Substitutions in an antibody Fv against a MerR family regulator

The surface this antibody covers is a mostly helical patch, rich in charged side chains and bordered by strands and loops. It belongs to a MerR family transcriptional regulator from Clostridium sp. All structures here are predicted, and each outcome is read from a computed score for the interface, not from an experiment.

Target sequence: MYKIGEFSTLAKTTIKTLRYYEKEKLLIPAFVDDNGYRYYESIQLKELAKIISLRQIGLSIHEIKEVLEGKSLEDILMSRKEKVEEELTNCKYQLSKINYLLEGRDMLSLVIIV

Starting antibody: VH: EVQLVESGGGLVQPGGSLRLSCAASGFTLSNFYMHWVRQAPGKGLEWVGWIDPEFGDTDYADSVKGRFTISADTSKNTAYLQMNSLRAEDTAVYYCARDGGPPDYWGQGTLVTVSS VL: DIQMTQSPSSLSASVGDRVTITCRASQDIRKYLAWYQQKPGKAPKLLIYSASTLQSGVPSRFSGSGSGTDFTLTISSLQPEDFATYYCQQDYSSPYTFGQGTKVEIK

Predicted complex (target, then binder):
């Protein structure tokens, strides 16, 4: 087993990140002694690599928890894509309204809308 | 033996401020997350927030976010709850608790009364 | 936020009775549920953690079961000192919410 400091070095991450992942139930130490010192097993390096990869894709902690609980990564990515597409549509609509007002050059209307 | 002792409770007017202390003994504060939990008179338990004393990370319940600040001084083995902009609904007994998985050791609490 | 709902809100029972208290989470919290006992004027005391693991020093008449969303605390033979209010808490995701409590009164 590795102490948290050794494990963080092997995993190329920080002690702070590992404590946070424990708190969020993403990666729990294999053993915690009576004084609160954390120990990890080498098999957990693979587990952590999966979490890091999902974070790099941009998944939230909640979404990563769902993936680790057996929910389909494809389903979660499709749900996230749908939300991003909706946001994009809303932004395009807002941009159209702004461009319309700028083309009209009605400064009083611009003040009223703001 | 693990002990937590809260102090600093008292009577304060609405809009006022108060700082609570949680003195820890029998364990090293920086090795554990610390929680604050409150209980209004005759009511249930309400989680207030937590701190990682080693790194200073915190999180808070929405009801107190922006008004309360949790801090720790590891050299004194003590956690703190700074309460600002106090309201009548903040009247409660405030407990600190050590996180050994879930909160496993609790202090006896300190009463905060917010009243004109 | 994960809402925790306890049932019943209160109950009366006799010494020697088997008492069951339930706790339901609004979403899957796996096994990350704790049970606490609180007597009037005292701090809560941890009884059960990880849904079913008995805290050191807690009498074996206390037991916990469940996973996911539905959890149960059982007192196999109620004793006079078990008069108290019982709370569940999820420790899966911040904010770490409590149930509203169950008051156990001795008849």
């Amino acid at each position: 087993m590795y102490k948290i400091g050794e494990f963080s070095t092997l995993a190329k991450t920080t002690i702070k990140t590992l404590r946070y992942y424990e708190k969020e139930k993403l990666l729990i130490p294999a053993f915690v002694d009576d004084n609160g010192y954390r120990y990890y097993e080498s098999i957990q390096l693979k587990e952590l690599a999966k979490i890091i990869s999902l974070r790099q894709i941009g998944l939230s902690i909640h979404e990563i928890k769902e993936v680790l609980e057996g929910k389909s990564l494809e389903d979660i990515l499709m749900s996230r894509k749908e939300k991003v597409e909706e946001e994009l549509t809303n932004c395009k609509y807002q941009l159209s309204k702004i461009n319309y007002l700028l083309e009209g050059r009605d400064m009083l209307s611009l003040v009223i809308i703001v | 033996e693990v002990q937590l002792v809260e102090s600093g409770g008292g009577l304060v007017q609405p809009g006022g401020s108060l700082r609570l202390s949680c003195a820890a003994s029998g364990f090293t504060l920086s090795n554990f997350y610390m929680h604050w939990v409150r209980q209004a008179p005759g009511k249930g338990l309400e989680w207030v927030g937590w701190i990682d004393p080693e790194f200073g990370d915190t999180d808070y319940a929405d009801s107190v976010k922006g008004r309360f600040t949790i801090s720790a001084d590891t050299s004194k083995n003590t956690a703190y709850l700074q309460m600002n902009s106090l309201r009548a609904e903040d009247t409660a007994v405030y407990y600190c608790a050590r996180d050994g998985g879930p909160p496993d050791y609790w202090g006896q609490g300190t009463l905060v009364t917010v009243s004109s | 936020d994960i809402q925790m709902t306890q049932s019943p809100s209160s109950l009366s029972a006799s010494v020697g009775d088997r008492v069951t208290i339930t706790c339901r989470a609004s979403q899957d919290i796996r096994k990350y549920l704790a049970w606490y006992q609180q007597k009037p004027g005292k701090a809560p005391k941890l009884l059960i953690y990880s849904a079913s693991t008995l805290q050191s020093g807690v009498p074996s008449r206390f037991s916990g079961s469940g996973s996911g969303t539905d959890f149960t605390l059982t007192i196999s033979s109620l004793q006079p000192e078990d008069f108290a209010t019982y709370y569940c808490q999820q420790d899966y995701s911040s904010p770490y919410t409590f149930g509203q409590g169950t008051k156990v009164e001795i008849k």

Binder residues carry the label VH or VL, and numbering runs sequentially along each chain. Each trial is built on and compared with the template, the best design so far, which at first is the starting antibody.

What does asparagine do in place of VH Phe55, which rests against target Ile15, Lys16 and Arg19? The variant scores far below the template, and its placement is uncertain. A small amide probably cannot cover the isoleucine and the hydrocarbon stems of the basic residues as the ring does.

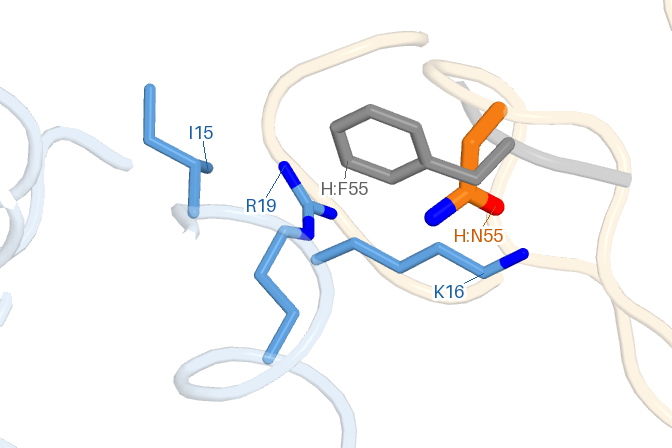
Asparagine (orange, new) in place of VH Phe55 (gray, old), with target Ile15, Lys16 and Arg19 (blue). In every panel, a dashed line is a polar contact in that particular model; the discussion ignores those that don't recur across predictions.

VH Asn31 hydrogen-bonds to target Asn35 and Arg38, VH Asp57 pairs with target Lys16, and the VL Asp91 backbone bonds to target Lys25. What follows from aspartate, tryptophan and glutamate in their respective places? The design is far inferior by the score. No reliable pose emerges, and the three effects cannot be separated, though losing the Lys16 salt bridge may contribute.

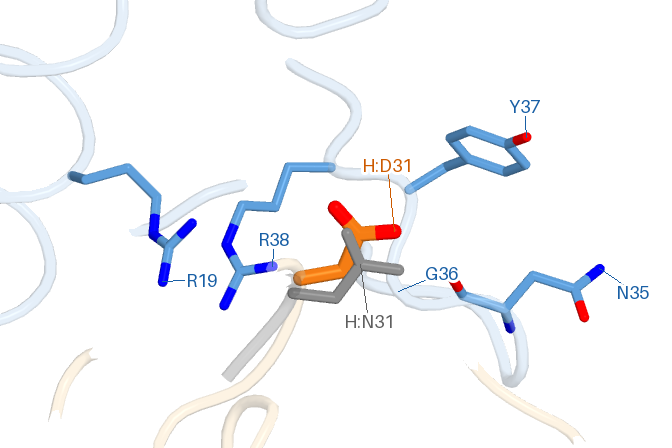
Aspartate in place of VH Asn31, near target Asn35, Gly36 and Arg38.

How does tyrosine fare in place of both VH Phe32, which lies against target Asn35 and Gly36, and VH Phe55, over target Ile15, Lys16 and Arg19? It scores far below the template, without a dependable pose. Each ring gains only a hydroxyl, so at least one site may lack room or a partner for it.

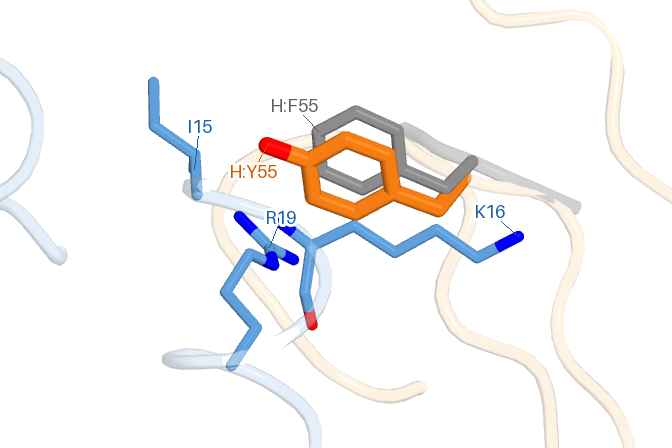
Tyrosine in place of VH Phe55, overlaid on the template pose by target Ile15, Lys16 and Arg19.

What about leucine in place of VH Asp52, salt-bridged to target Arg19, with histidine in place of VL Ser93, which grazes target Lys65? The pair is inferior by the score, and its contacts are uncertain. Leucine cannot balance the arginine's charge, a plausible cost, but histidine may share the blame.

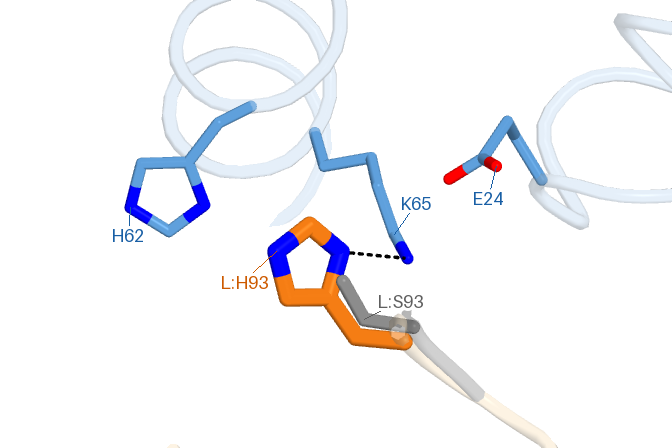
Histidine in place of VL Ser93, near target Glu24, His62 and Lys65.

The backbone of VL Asp91 bonds to target Lys25; what does glutamate in its place do alone? It scores above the template and is carried forward. The backbone bond persists, while VH Tyr33 trades packing against target Arg19 for packing and a hydrogen bond with target Glu22. That shift may explain the gain, and the earlier triple's loss now points toward its VH substitutions.

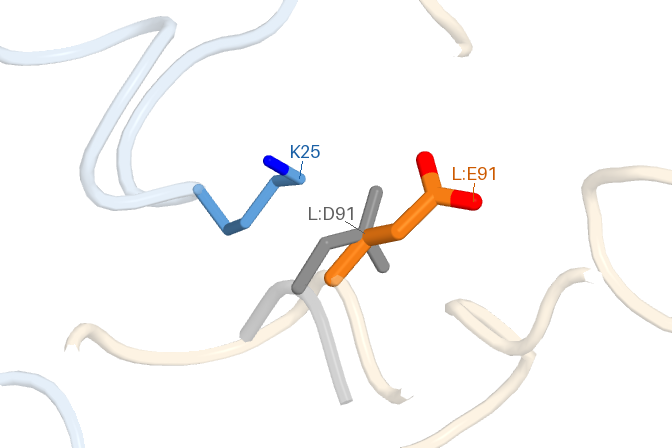
Glutamate in place of VL Asp91, beside target Lys25.

What happens with isoleucine in place of VH Gly100, which just brushes target Val32? The score falls far below the template's, and no pose is trustworthy. The branched side chain may crowd the target or prevent a loop shape that glycine allows.

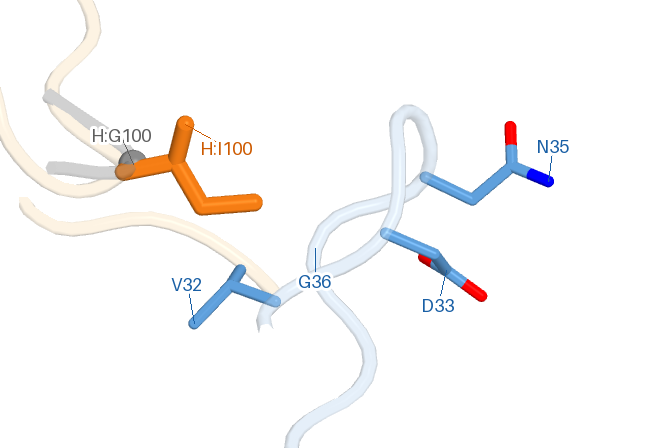
Isoleucine in place of VH Gly100, overlaid on the template pose by target Val32, Asp33 and Asn35.

VL Tyr92 lies against target Lys25, Lys65 and Glu69, hydrogen-bonding to the last two. How does arginine do in its place? It is inferior by the score. Arginine forms a salt bridge with Glu69 but brings positive charge near Lys65, and the new pairing apparently does not repay the lost ring packing.

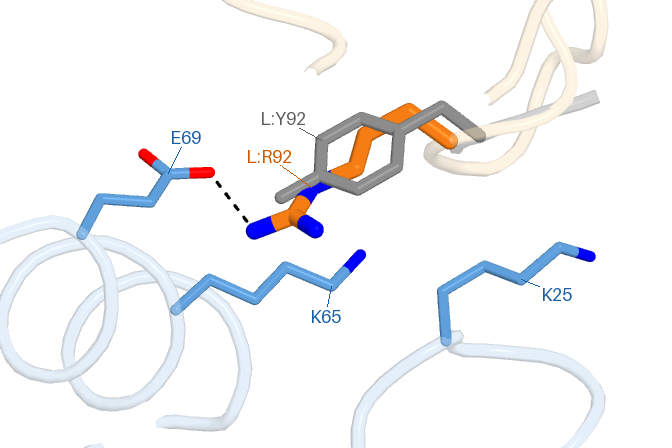
Arginine in place of VL Tyr92, among target Lys25, Lys65 and Glu69.

What comes of aspartate in place of VH Asn31, which meets target Asn35, Gly36 and Arg38, plus leucine in place of VL Tyr96, which leans on target Lys23 and bonds to its backbone? The design scores far below the template and cannot be placed reliably. Aspartate's side chain cannot donate a hydrogen bond to the Asn35 backbone, which may matter, but neither substitution is isolated.

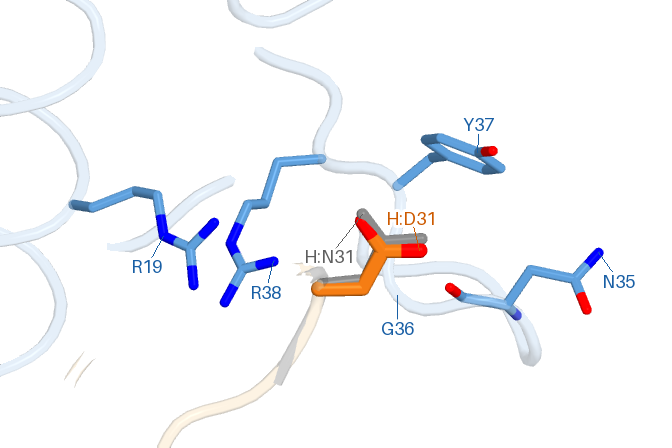
Aspartate in place of VH Asn31, overlaid on the template pose by target Asn35, Gly36 and Arg38.

VH Tyr33 contacts target Glu22, Lys23 and the Arg19 backbone, while VH Asp57 pairs with target Lys16. What if asparagine and glutamine take their respective places? The result is far inferior by the score, with no settled pose. Removing either the ring or the charge could be responsible.

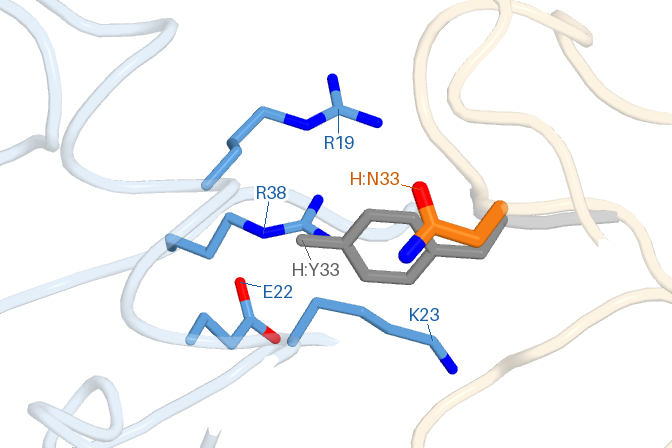
Asparagine in place of VH Tyr33, overlaid on the template pose by target Arg19, Glu22 and Lys23.

How does aspartate in place of VH Asn31, at target Asn35, Gly36 and Arg38, combine with phenylalanine in place of VL Tyr32, against target Lys25? This variant scores far below the template, its position unresolved. Three designs with this aspartate have now dropped steeply, which casts suspicion on it, although it is never alone in them.

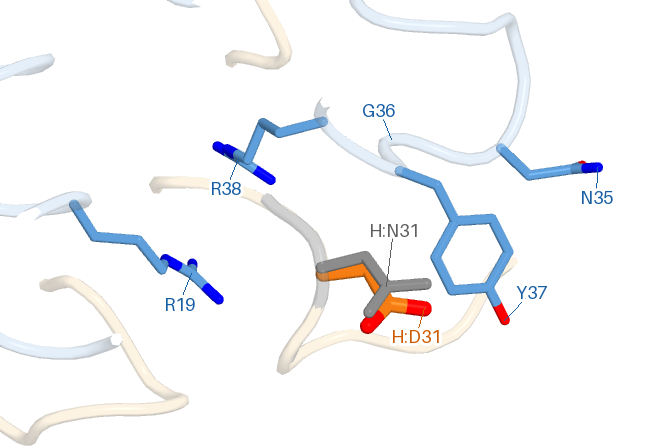
Aspartate in place of VH Asn31, superimposed on the template pose near target Asn35, Gly36 and Arg38.

VH Phe55 covers target Ile15, Lys16 and Arg19, VL Tyr32 meets target Lys25, and VL Ser93 skims target Lys65. What do lysine, asparagine and isoleucine do in their respective places? Together they are far inferior by the score and yield no reliable contacts. Two rings vanish and a positive charge arrives by a basic patch, all plausible costs.

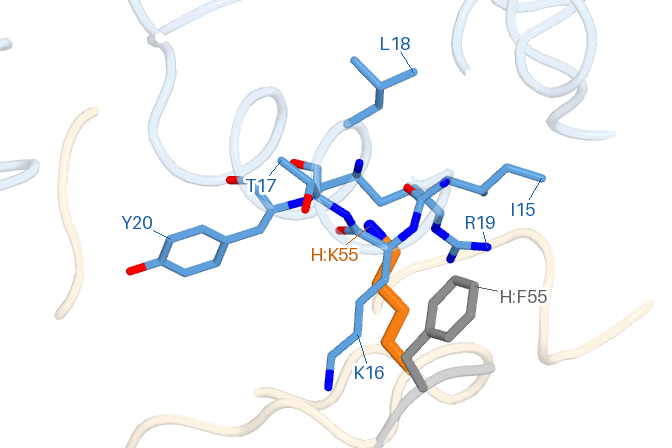
Lysine in place of VH Phe55, overlaid on the template pose by target Ile15, Lys16 and Arg19.

VH Pro102 has no consistent target contact, VL Asp28 grazes target Glu69, and the VL Glu91 backbone bonds to target Lys25. What results from alanine, serine and aspartate in their respective places? The design is superior by the score and becomes the template, returning VL 91 to its starting residue. Contacts at these sites are unchanged, and VL Tyr96 loses its bond to the target Lys23 backbone, so the contacts do not explain the gain.

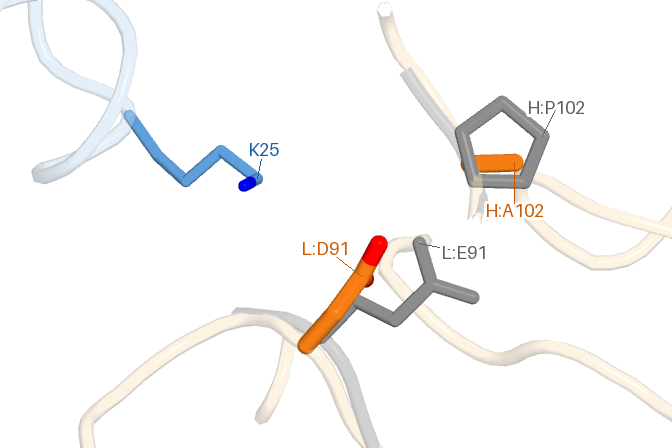
Aspartate in place of VL Glu91 and alanine in place of VH Pro102, with target Lys25.

What about glycine in place of VH Ala102, which makes no steady contact, with leucine in place of VL Tyr96, against target Lys23? The pair scores far below the template. Glycine grazes target Lys25, and leucine scarcely reaches Lys23. VL Asp91 gains a salt bridge to Lys25, but VH Tyr33 lets go of target Glu22 and the Arg19 backbone. Either substitution may have shifted how the antibody sits.

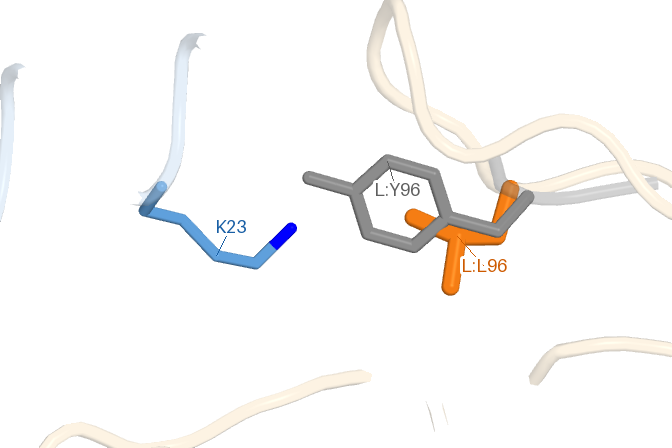
Leucine in place of VL Tyr96, beside target Lys23.

VL Ser28 lightly touches target Glu69; how does aspartate fare in its place? It scores about level with the template, which keeps serine. The contact stays marginal. Since this variant differs from the start only by VH Ala102, that alanine likely accounts for the earlier gain, perhaps through loop shape.

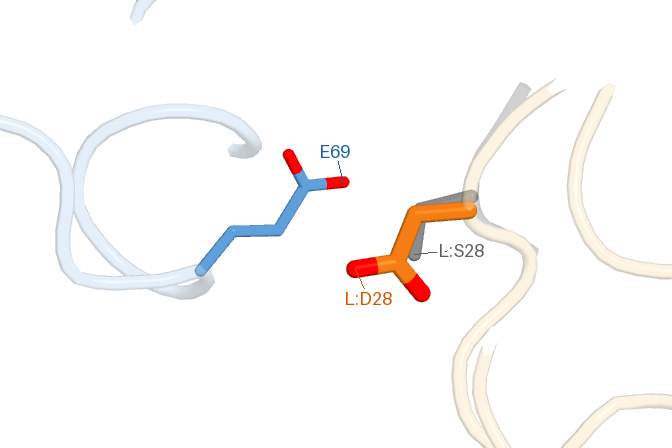
Aspartate in place of VL Ser28, near target Glu69.

What does lysine do in place of VH Tyr33, which hydrogen-bonds to target Arg19 and Glu22 and rests on Glu22 and Lys23? It is far inferior by the score, leaving the pose in doubt. Despite the nearby glutamate, a flexible cation between two basic residues is probably a poor replacement for a ring.

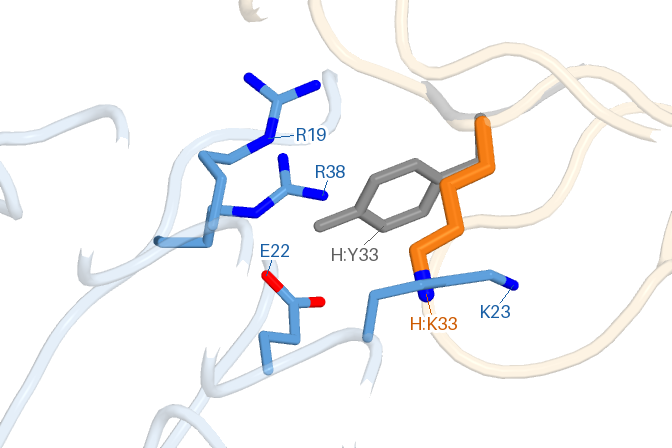
Lysine in place of VH Tyr33, overlaid on the template pose by target Arg19, Glu22 and Lys23.

How does tryptophan do in place of VL Asp91, whose backbone bonds to target Lys25? It scores below the template. That bond survives, but VH Tyr33 loses target Glu22 and VH Phe55 comes off target Arg19. The bulky ring may tilt the antibody, whereas either acidic residue seems to fit by the lysine.

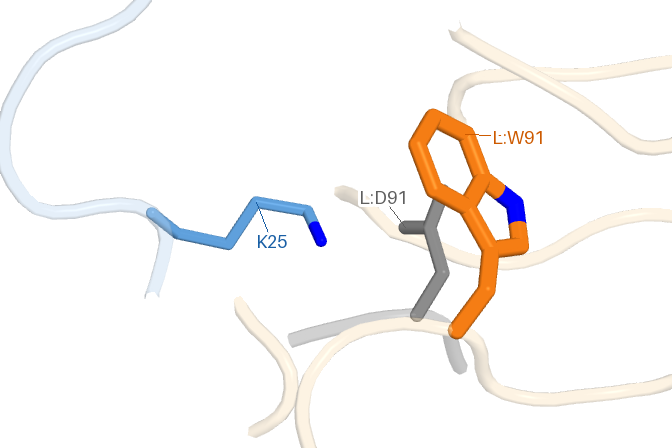
Tryptophan in place of VL Asp91, beside target Lys25.

What follows from tyrosine in place of VH Gly101, which lacks a stable contact, and aspartate in place of VL Ser28, at the edge of target Glu69? The design is inferior by the score. Tyrosine lies against target Val32 and bonds to its backbone, while aspartate still only grazes Glu69. As that aspartate alone is neutral, tyrosine is the likely cause, perhaps straining the loop despite its added contacts.

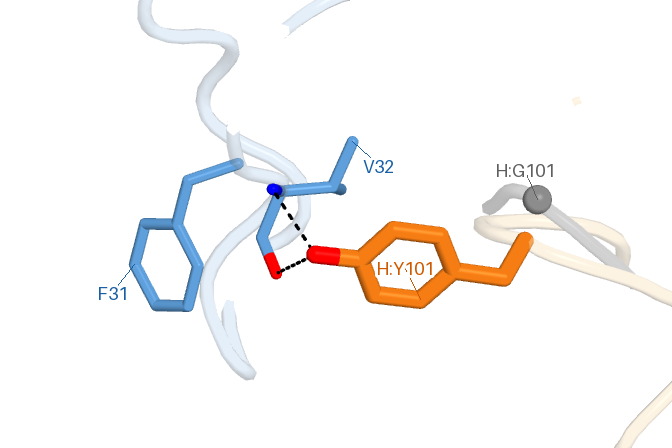
Tyrosine in place of VH Gly101, near target Phe31 and Val32.

What comes of phenylalanine in place of VH Tyr33, which contacts target Arg19, Glu22 and Lys23, with lysine in place of VL Tyr96, also against Lys23? The pair scores above the template, and both are kept. Phenylalanine retains the packing on Glu22 and Lys23 without tyrosine's hydrogen bonds. VL Asp91 gains a salt bridge to target Lys25, which may help. Yet the new lysine also sits near Lys25, VH Asp59 approaches target Glu24, and VH Asp99 loses its bridge to Lys23. These mixed changes do not clearly explain the gain, and neither substitution can be credited alone.

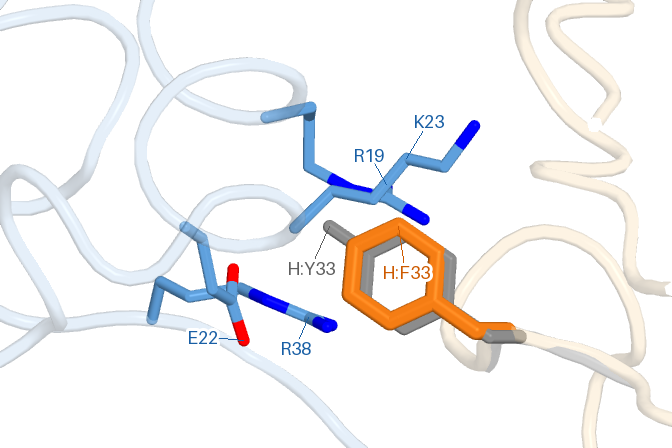
Phenylalanine in place of VH Tyr33, with target Arg19, Glu22 and Lys23.

This last design is the best overall, carrying VH Phe33, VH Ala102, VL Ser28 and VL Lys96. It scores far above the start, and its interface is predicted with moderate confidence.

Final antibody: VH: EVQLVESGGGLVQPGGSLRLSCAASGFTLSNFFMHWVRQAPGKGLEWVGWIDPEFGDTDYADSVKGRFTISADTSKNTAYLQMNSLRAEDTAVYYCARDGGAPDYWGQGTLVTVSS VL: DIQMTQSPSSLSASVGDRVTITCRASQSIRKYLAWYQQKPGKAPKLLIYSASTLQSGVPSRFSGSGSGTDFTLTISSLQPEDFATYYCQQDYSSPKTFGQGTKVEIK

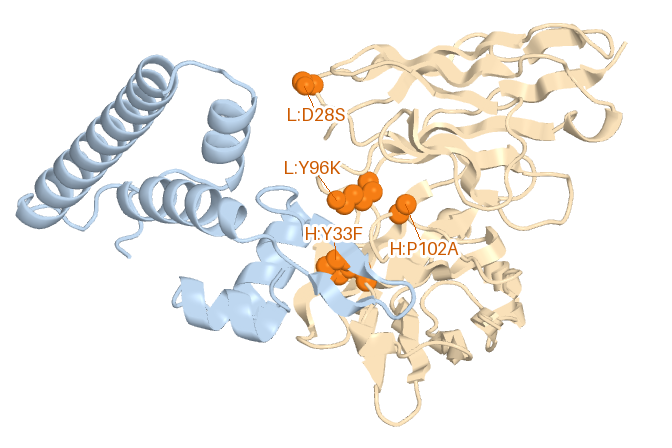
The final complex, with the target pale blue, the binder pale orange and side chains that differ from the start as orange spheres.

The predictions favor aromatic rings laid along this target's long charged side chains, with acidic residues nearby to pair with the basic tips. Phenylalanine suits VH 55, over target Ile15, Lys16 and Arg19. VH 33 appears to need a ring against target Glu22 and Lys23, though its hydroxyl is dispensable alongside VL Lys96. Tyrosine suits VL 92, across target Lys25, Lys65 and Glu69. VH Phe32, VH Trp50 and VL Tyr32 add further packing.

In the final model, VH Asp52, VH Asp59 and VL Asp91 pair with target Arg19, Lys23 and Lys25 respectively, and the neutral amide of VH Asn31 bonds to the target Asn35 backbone. Small residues are favored in the third VH binding loop, with glycine at 100 and 101 and alanine at 102.

The predictions disfavor asparagine at VH 55, positive charge at VH 33 or VL 92, and bulk at VH 100, VL 91 and probably VH 101. Aspartate at VH 31, leucine at VL 96 and tyrosine at VH 32 or 55 are also suspect, though that evidence comes only from combined substitutions.